Scientist: The target is the AsnC/Lrp ligand binding domain-containing transcription regulator from Halobacteria.

Target sequence: MVHAFVMVKTDAGKAEATVDAAREVAAIVEAHIVAGDYDVIAEVDTEEVYDVLHTASTELQGLDGVAETKTYISLD

Starting antibody Fv: VH: QVQLVQSGAEVKKPGASVKVSCKASGYTFIYYHMHWVRQAPGQGLEWMGRINPYRGETKYAPRLQDRVTMTRDTSTSTVYMELSSLRSEDTAVYYCARWEGGKGFDYWGQGTTVTVSS VL: DVVMTQSPLSLPVTLGQPASISCKSSQSLPEDVSKNRFHWFQQRPGQSPRRLIYKVSNRASGVPDRFSGSGSGTDFTLKISRVEAEDVGVYYCMQRSDYLFTFGQGTRLEIK

This is the structural model for those sequences.
């Protein structure tokens, strides 16, 4: 089991739509709008590290209004 | 090439149960929710529910939640929909459909005809 | 409980003429997420449904540019600029929430 957090930076006004779409991605446990340098945080659970990267680069990055993602893999 | 292949047609009596399978291929099974949608003869589409194939978590249409069970087998990339206490109004074509997050149902199975008759 | 109401339910159209299908939701979709929650599907005779328009206005892969979608709030529209014989079938709108997906009744498009 791999546990990770993906930070998402969105275009202006796109954070709510991004969270709404992210919650329909199978690997995403929960997603929230956050304040700071990023706009959305997504909690991800997968079997392998590569699946975390797929979720970040394919599922989240592919959503309309997503500018970039940054992935933090949990060590605990 | 994504494919969703469903089990064959079923004829059942009222009160029985039916279990329809949907085998996925051509993509990573656990990345996408799988939904079930049915269509009674001459009628429109009715959403039944969906399963998260990674965690096995399900959501069901309130009208059916007491009678429907969805499961999956990740080793065979197959989802199952079981409908119990069948009635004549459950006669329909049953479809599985893959949900592409934010973009709707991108692939549909071929449909499974279930006929409930005395 | 959200109800999606399509009109017309039967739409006979002359080849080459435009067609328009309305879908109205009984409850307003939240503006912040409304695009993600509304889609159109096509079901040709004897076939499974297929994705036609997603997020109100985006054509799915392989859908000709004569199809377009628009709308917001409770009112959504599917348009075909010039109907072709292959467009015969039933068109469904769909709205989702956190745990309910609701289709309209369908609009049967036929060539007259």

Colleague: Every structure here, and every gain, loss or lack of change, is computed rather than measured.

Scientist: Numbering each chain sequentially, what happens with heavy-chain Y31→L and H33→F, both in CDR-H1?

Colleague: The modelled interface improves greatly, and this candidate becomes the incumbent. Y31 hydrogen-bonds to target D51 and lies against D51 and H54, whereas leucine keeps only the D51 packing. Phenylalanine retains histidine's contacts with target E24 and A26 and adds V25, plausibly because a nonpolar ring suits that patch. Heavy-chain I30 also gains contact with target E47, and heavy-chain R50 a salt bridge to target E24. Neither mutation can take the credit alone.

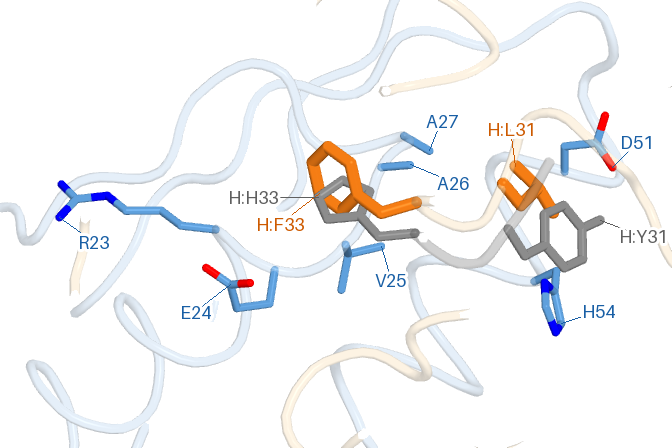
Heavy-chain Y31→L and H33→F near target E24, V25, A26, D51 and H54, with old side chains gray, new ones orange and target residues blue. Each close-up shows one of several predicted models, with close polar atoms joined by dashes; the text goes by what most predictions agree on, which may be fewer bonds.

Scientist: What about heavy-chain Y32→N, between those two?

Colleague: The modelled interface is about the same, so the incumbent stays. Tyrosine only grazes target A26, H54 and E59, and asparagine grazes just A26, suggesting that the ring contributes little. Light-chain V33 also loses contact with target E16.

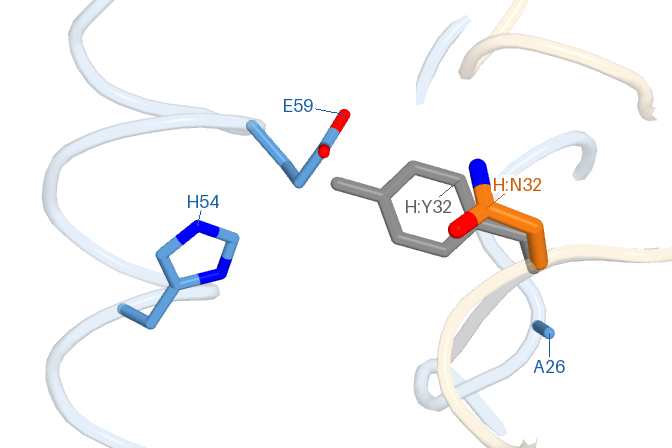
Heavy-chain Y32→N with target A26, H54 and E59.

Scientist: And heavy-chain I30→T together with light-chain V33→A?

Colleague: There is no appreciable change, and neither is kept. I30 rests against target E47, which threonine hardly reaches. In CDR-L1, alanine gives up valine's contacts with target E16 and D20, while light-chain D32 gains one with target A17. The lost packing seems dispensable in this combination.

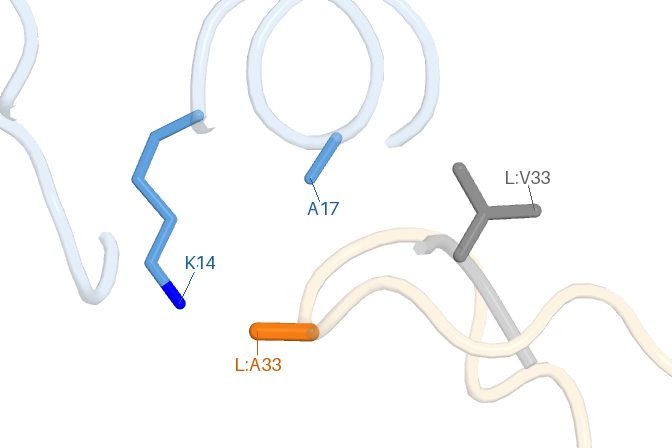
Light-chain V33→A near target K14 and A17, with the old binder overlaid on the new pose.

Scientist: How does light-chain R96→H, in CDR-L3, fare?

Colleague: The modelled interface deteriorates sharply. Arginine forms salt bridges to both D20 and E24 on a target helix, and packs against E24. With histidine, the antibody cannot be placed reliably. Being shorter and mostly neutral, histidine probably cannot span the two acids.

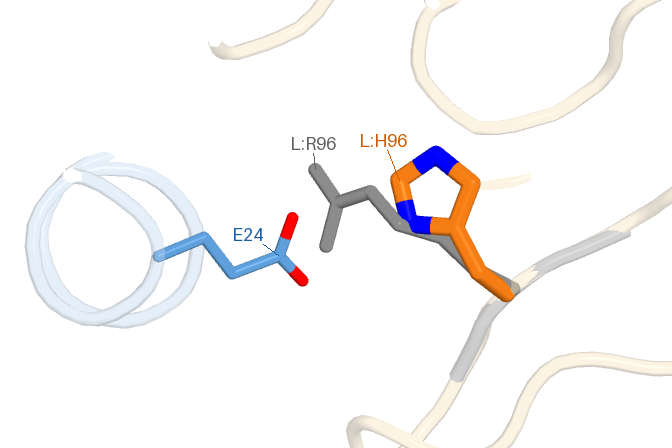
Light-chain R96→H near target E24, with the old binder overlaid on the new pose.

Scientist: What does light-chain R37→K do in CDR-L1?

Colleague: It brings a large deterioration. R37 forms a salt bridge with target D20, and the lysine candidate has no trustworthy predicted arrangement. Since the charge is preserved, arginine's reach or its broad hydrogen-bonding group may be what matters.

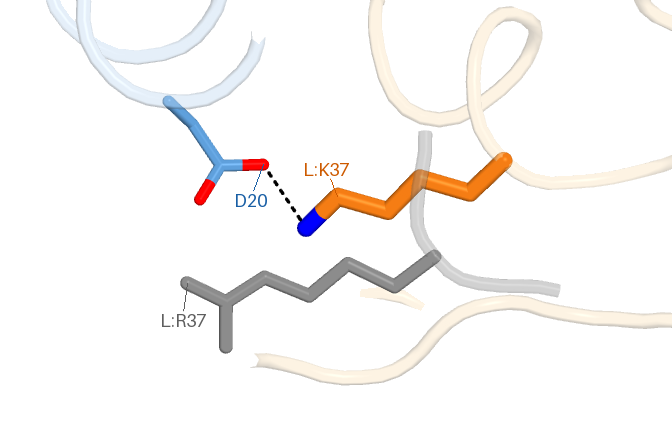
Light-chain R37→K with target D20.

Scientist: And heavy-chain Y54→F, in CDR-H2?

Colleague: This improves the modelled interface and is carried forward. Phenylalanine keeps the ring's packing against target M1, D45 and T46 and adds E47. Removing the hydroxyl may let the ring settle closer without burying a polar group.

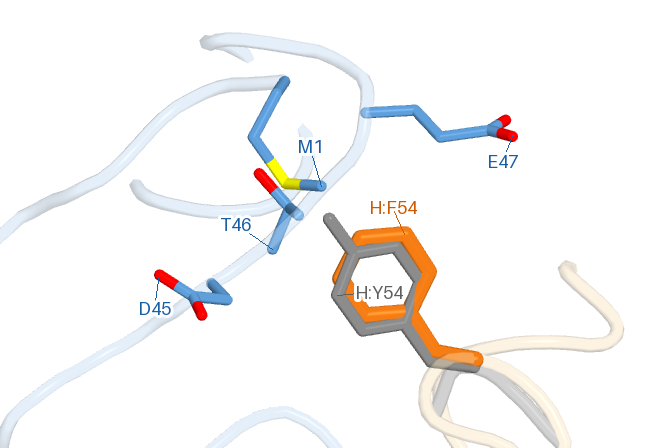
Heavy-chain Y54→F with target M1, D45, T46 and E47.

Scientist: In CDR-H3, what comes of heavy-chain W99→Q?

Colleague: The modelled interface holds level, and the incumbent keeps tryptophan. Its packing against target E24 gives way to glutamine's hydrogen bonds with that residue's backbone and side chain, perhaps an even exchange. A close approach of like charges, light-chain D98 and target D20, also disappears.

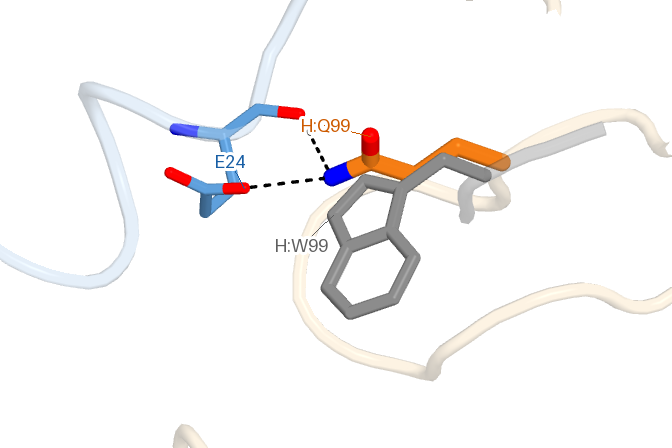
Heavy-chain W99→Q with target E24.

Scientist: What about heavy-chain N52→D, in CDR-H2?

Colleague: The modelled interface deteriorates greatly. Asparagine hydrogen-bonds to the backbone of target A26, which aspartate merely brushes, and heavy-chain R50 loses its salt bridge to target E24. Aspartate lacks the amide's hydrogen-bond donor and brings negative charge toward an acidic surface, and either could be responsible.

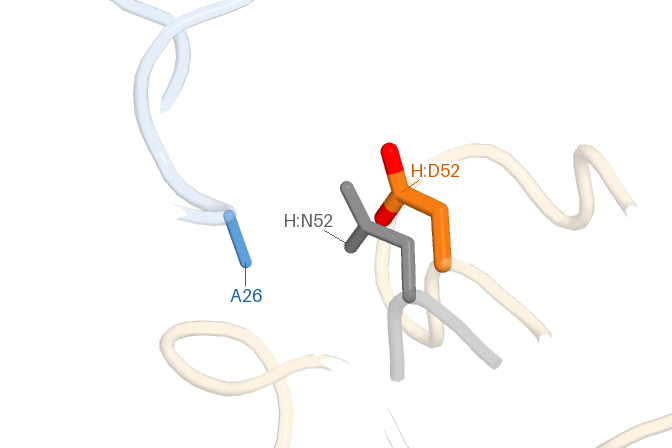
Heavy-chain N52→D with target A26.

Scientist: Suppose heavy-chain L31→K comes with light-chain V33→G?

Colleague: Together they cause a steep deterioration. Leucine's packing on target D51 dwindles to lysine's faint contact with D51 and A26. Valine lies against target E16, while glycine only skims A17. The bridge from heavy-chain R50 to target E24 goes too. Lost packing could contribute, but the blame cannot be divided between the mutations.

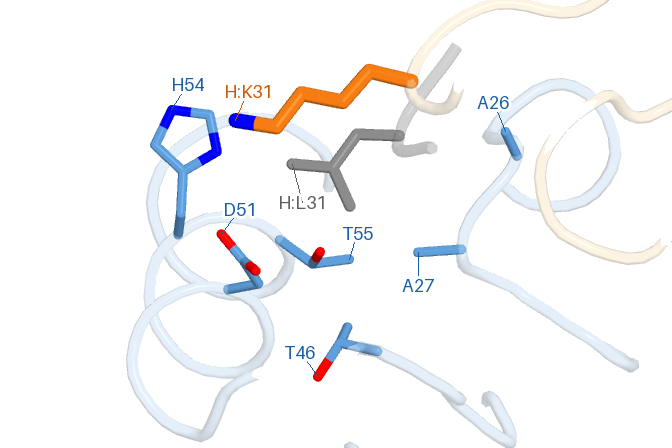
Heavy-chain L31→K with target A26, D51 and nearby residues.

Scientist: How does heavy-chain G101→I, in CDR-H3, turn out?

Colleague: The modelled interface deteriorates severely. Glycine scarcely meets target E24 and V25, whereas isoleucine packs against both, plus A21, E59 and L63. The heavy-chain G102 backbone also gains a hydrogen bond to target E24. However, heavy-chain R50 loses its bridge to that glutamate, and light-chain N36 its hydrogen bond to the target A17 backbone. The added bulk may displace polar contacts worth more than the new packing.

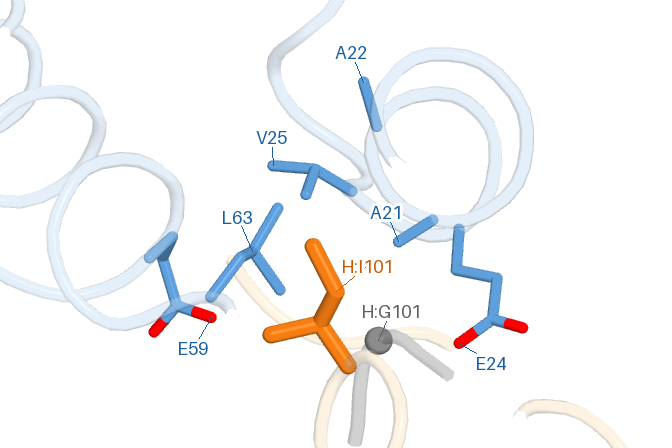
Heavy-chain G101→I with target A21, E24, V25, E59 and L63.

Scientist: And heavy-chain R50→S, in CDR-H2?

Colleague: The result is a large deterioration. Arginine pairs with target E24, while serine makes no lasting target contact, presumably because it is short and uncharged.

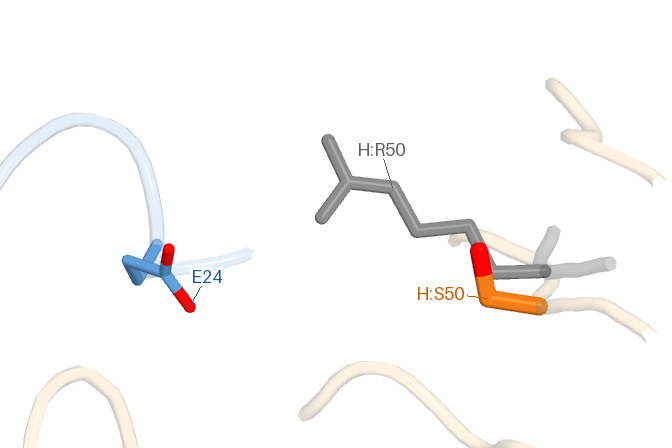
Heavy-chain R50→S with target E24.

Scientist: What does heavy-chain R55→Y do in the same loop?

Colleague: The modelled interface deteriorates. Arginine packs against target V29 here, and tyrosine keeps that while adding packing and a hydrogen bond to target D45. These contacts do not explain the decline, though losing a positive charge near an acidic surface might.

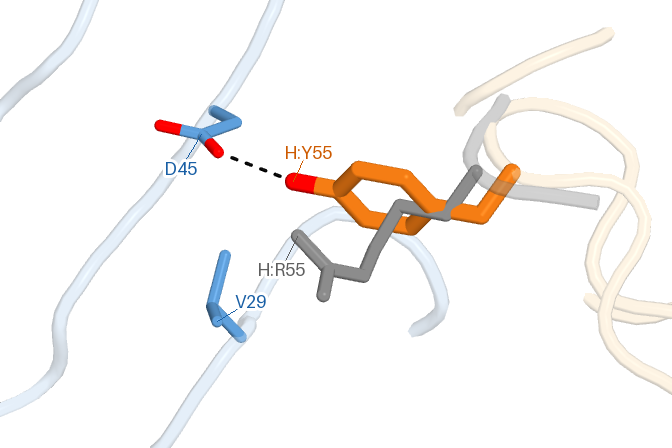
Heavy-chain R55→Y with target V29 and D45.

Scientist: What about heavy-chain G102→S, in CDR-H3?

Colleague: The modelled interface improves, making this candidate the incumbent. Glycine has only a glancing contact with target E24, while serine sits against A21 on the target helix. A small side chain seems to fill available space without crowding its neighbours.

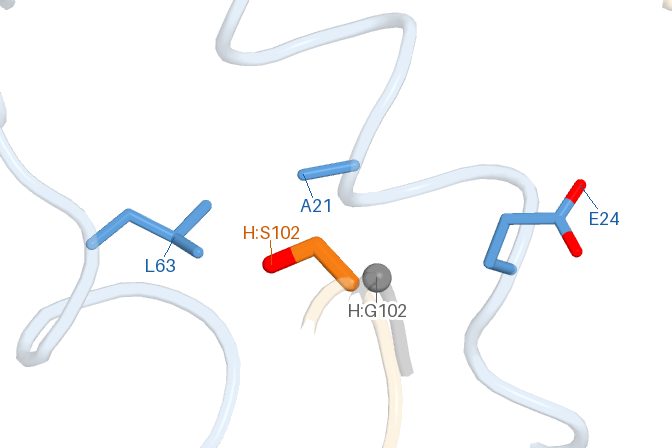
Heavy-chain G102→S with target A21, E24 and L63.

Scientist: And heavy-chain L31→V combined with heavy-chain W99→E?

Colleague: The modelled interface deteriorates drastically. In the incumbent, leucine contacts target D51 and tryptophan contacts target E24, but this candidate's placement is too uncertain to assign contacts. Repulsion between the new glutamate and target E24 is plausible, since neutral glutamine is tolerated there, although the shorter valine may also matter.

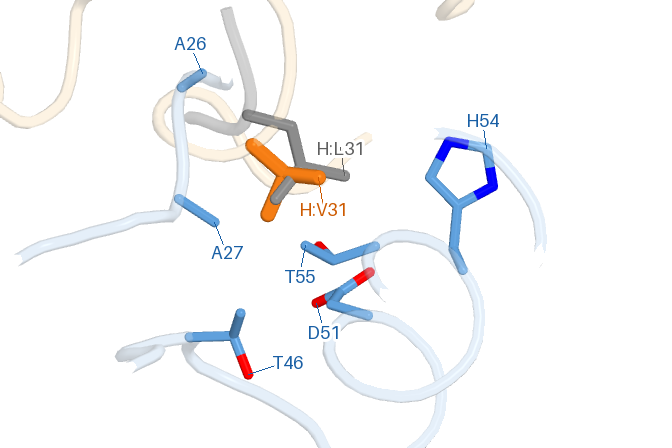
Heavy-chain L31→V with target A26, D51, H54 and nearby residues.

Scientist: How does heavy-chain R50→S fare on this incumbent?

Colleague: It brings a deterioration, plain this time rather than large. The salt bridge to target E24 again vanishes, and serine offers no stable contact in its place, which supports a role for that charge pair in both backgrounds.

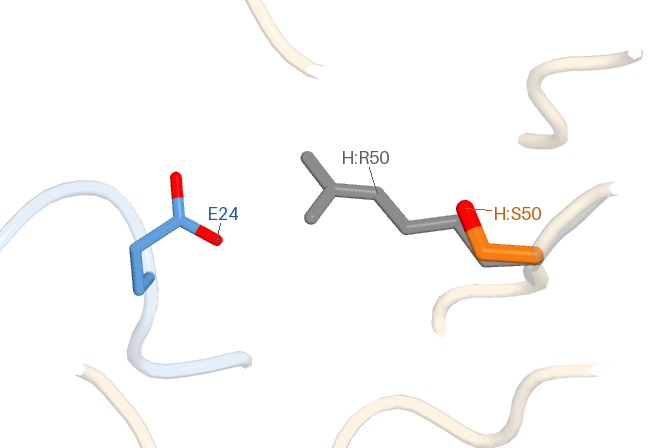
Heavy-chain R50→S beside target E24.

Scientist: What happens with light-chain R96→S?

Colleague: The modelled interface deteriorates sharply. Arginine bridges target D20 and E24, and with serine no dependable binding arrangement emerges. As histidine fares similarly, the position appears to need a long, positively charged side chain.

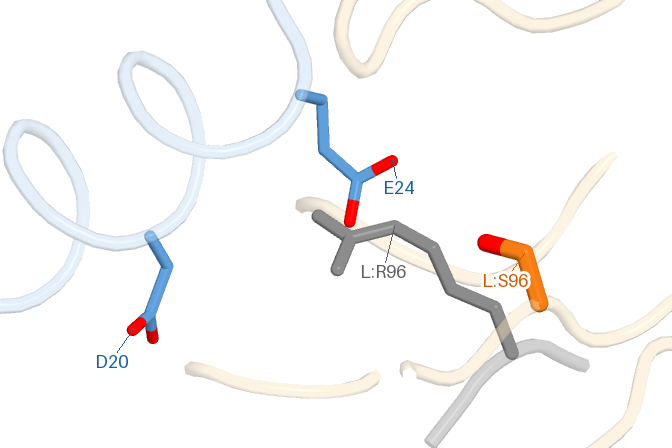
Light-chain R96→S with target D20 and E24.

Scientist: And light-chain V33→W?

Colleague: With this one, the modelled interface deteriorates. Valine touches target D20, and tryptophan covers both D20 and E16. Light-chain N36 loses its hydrogen bond to target D20, while light-chain D32 loses both its packing and its like-charge approach to target E16. The large ring may unsettle the surrounding loop.

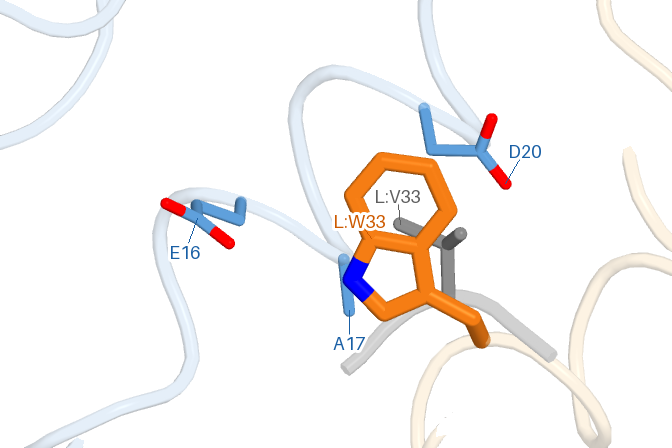
Light-chain V33→W with target E16, A17 and D20.

Scientist: Which candidate is best overall?

Colleague: The one carrying heavy-chain Y31→L, H33→F, Y54→F and G102→S, with the light chain unchanged. Its modelled interface is greatly improved over the start and is predicted with confidence.

Final sequence: VH: QVQLVQSGAEVKKPGASVKVSCKASGYTFILYFMHWVRQAPGQGLEWMGRINPFRGETKYAPRLQDRVTMTRDTSTSTVYMELSSLRSEDTAVYYCARWEGSKGFDYWGQGTTVTVSS VL: DVVMTQSPLSLPVTLGQPASISCKSSQSLPEDVSKNRFHWFQQRPGQSPRRLIYKVSNRASGVPDRFSGSGSGTDFTLKISRVEAEDVGVYYCMQRSDYLFTFGQGTRLEIK

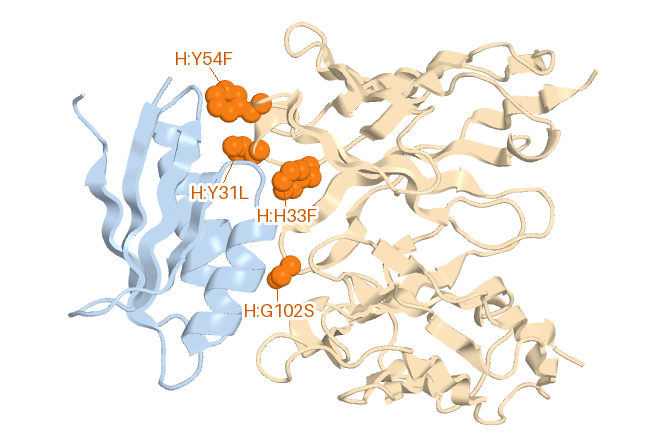
The whole final complex, with the target pale blue, the binder pale orange and side chains that differ from the start as orange spheres.

Scientist: So what does this target want from a binder?

Colleague: The predictions favor arginines facing its acidic helix: light-chain R37 at target D20, heavy-chain R50 at target E24, and light-chain R96 across both. They also favor a neutral amide at heavy-chain 52, hydrogen-bonding to the target A26 backbone, and arginine over tyrosine at heavy-chain 55.

Around those polar contacts, they favor phenylalanine at heavy-chain 54 against target M1 and D45 to E47, and a small serine at heavy-chain 102 against target A21. Nonpolar heavy-chain L31 and F33 are supported as a pair, while heavy-chain 99 can meet target E24 with either tryptophan or glutamine.

They argue against replacing those arginines, even with lysine at light-chain 37, and against an acid at heavy-chain 52 or, less certainly, 99. Bulk at heavy-chain 101 or light-chain 33 is also disfavored, since there the extra packing comes with the loss of existing polar contacts.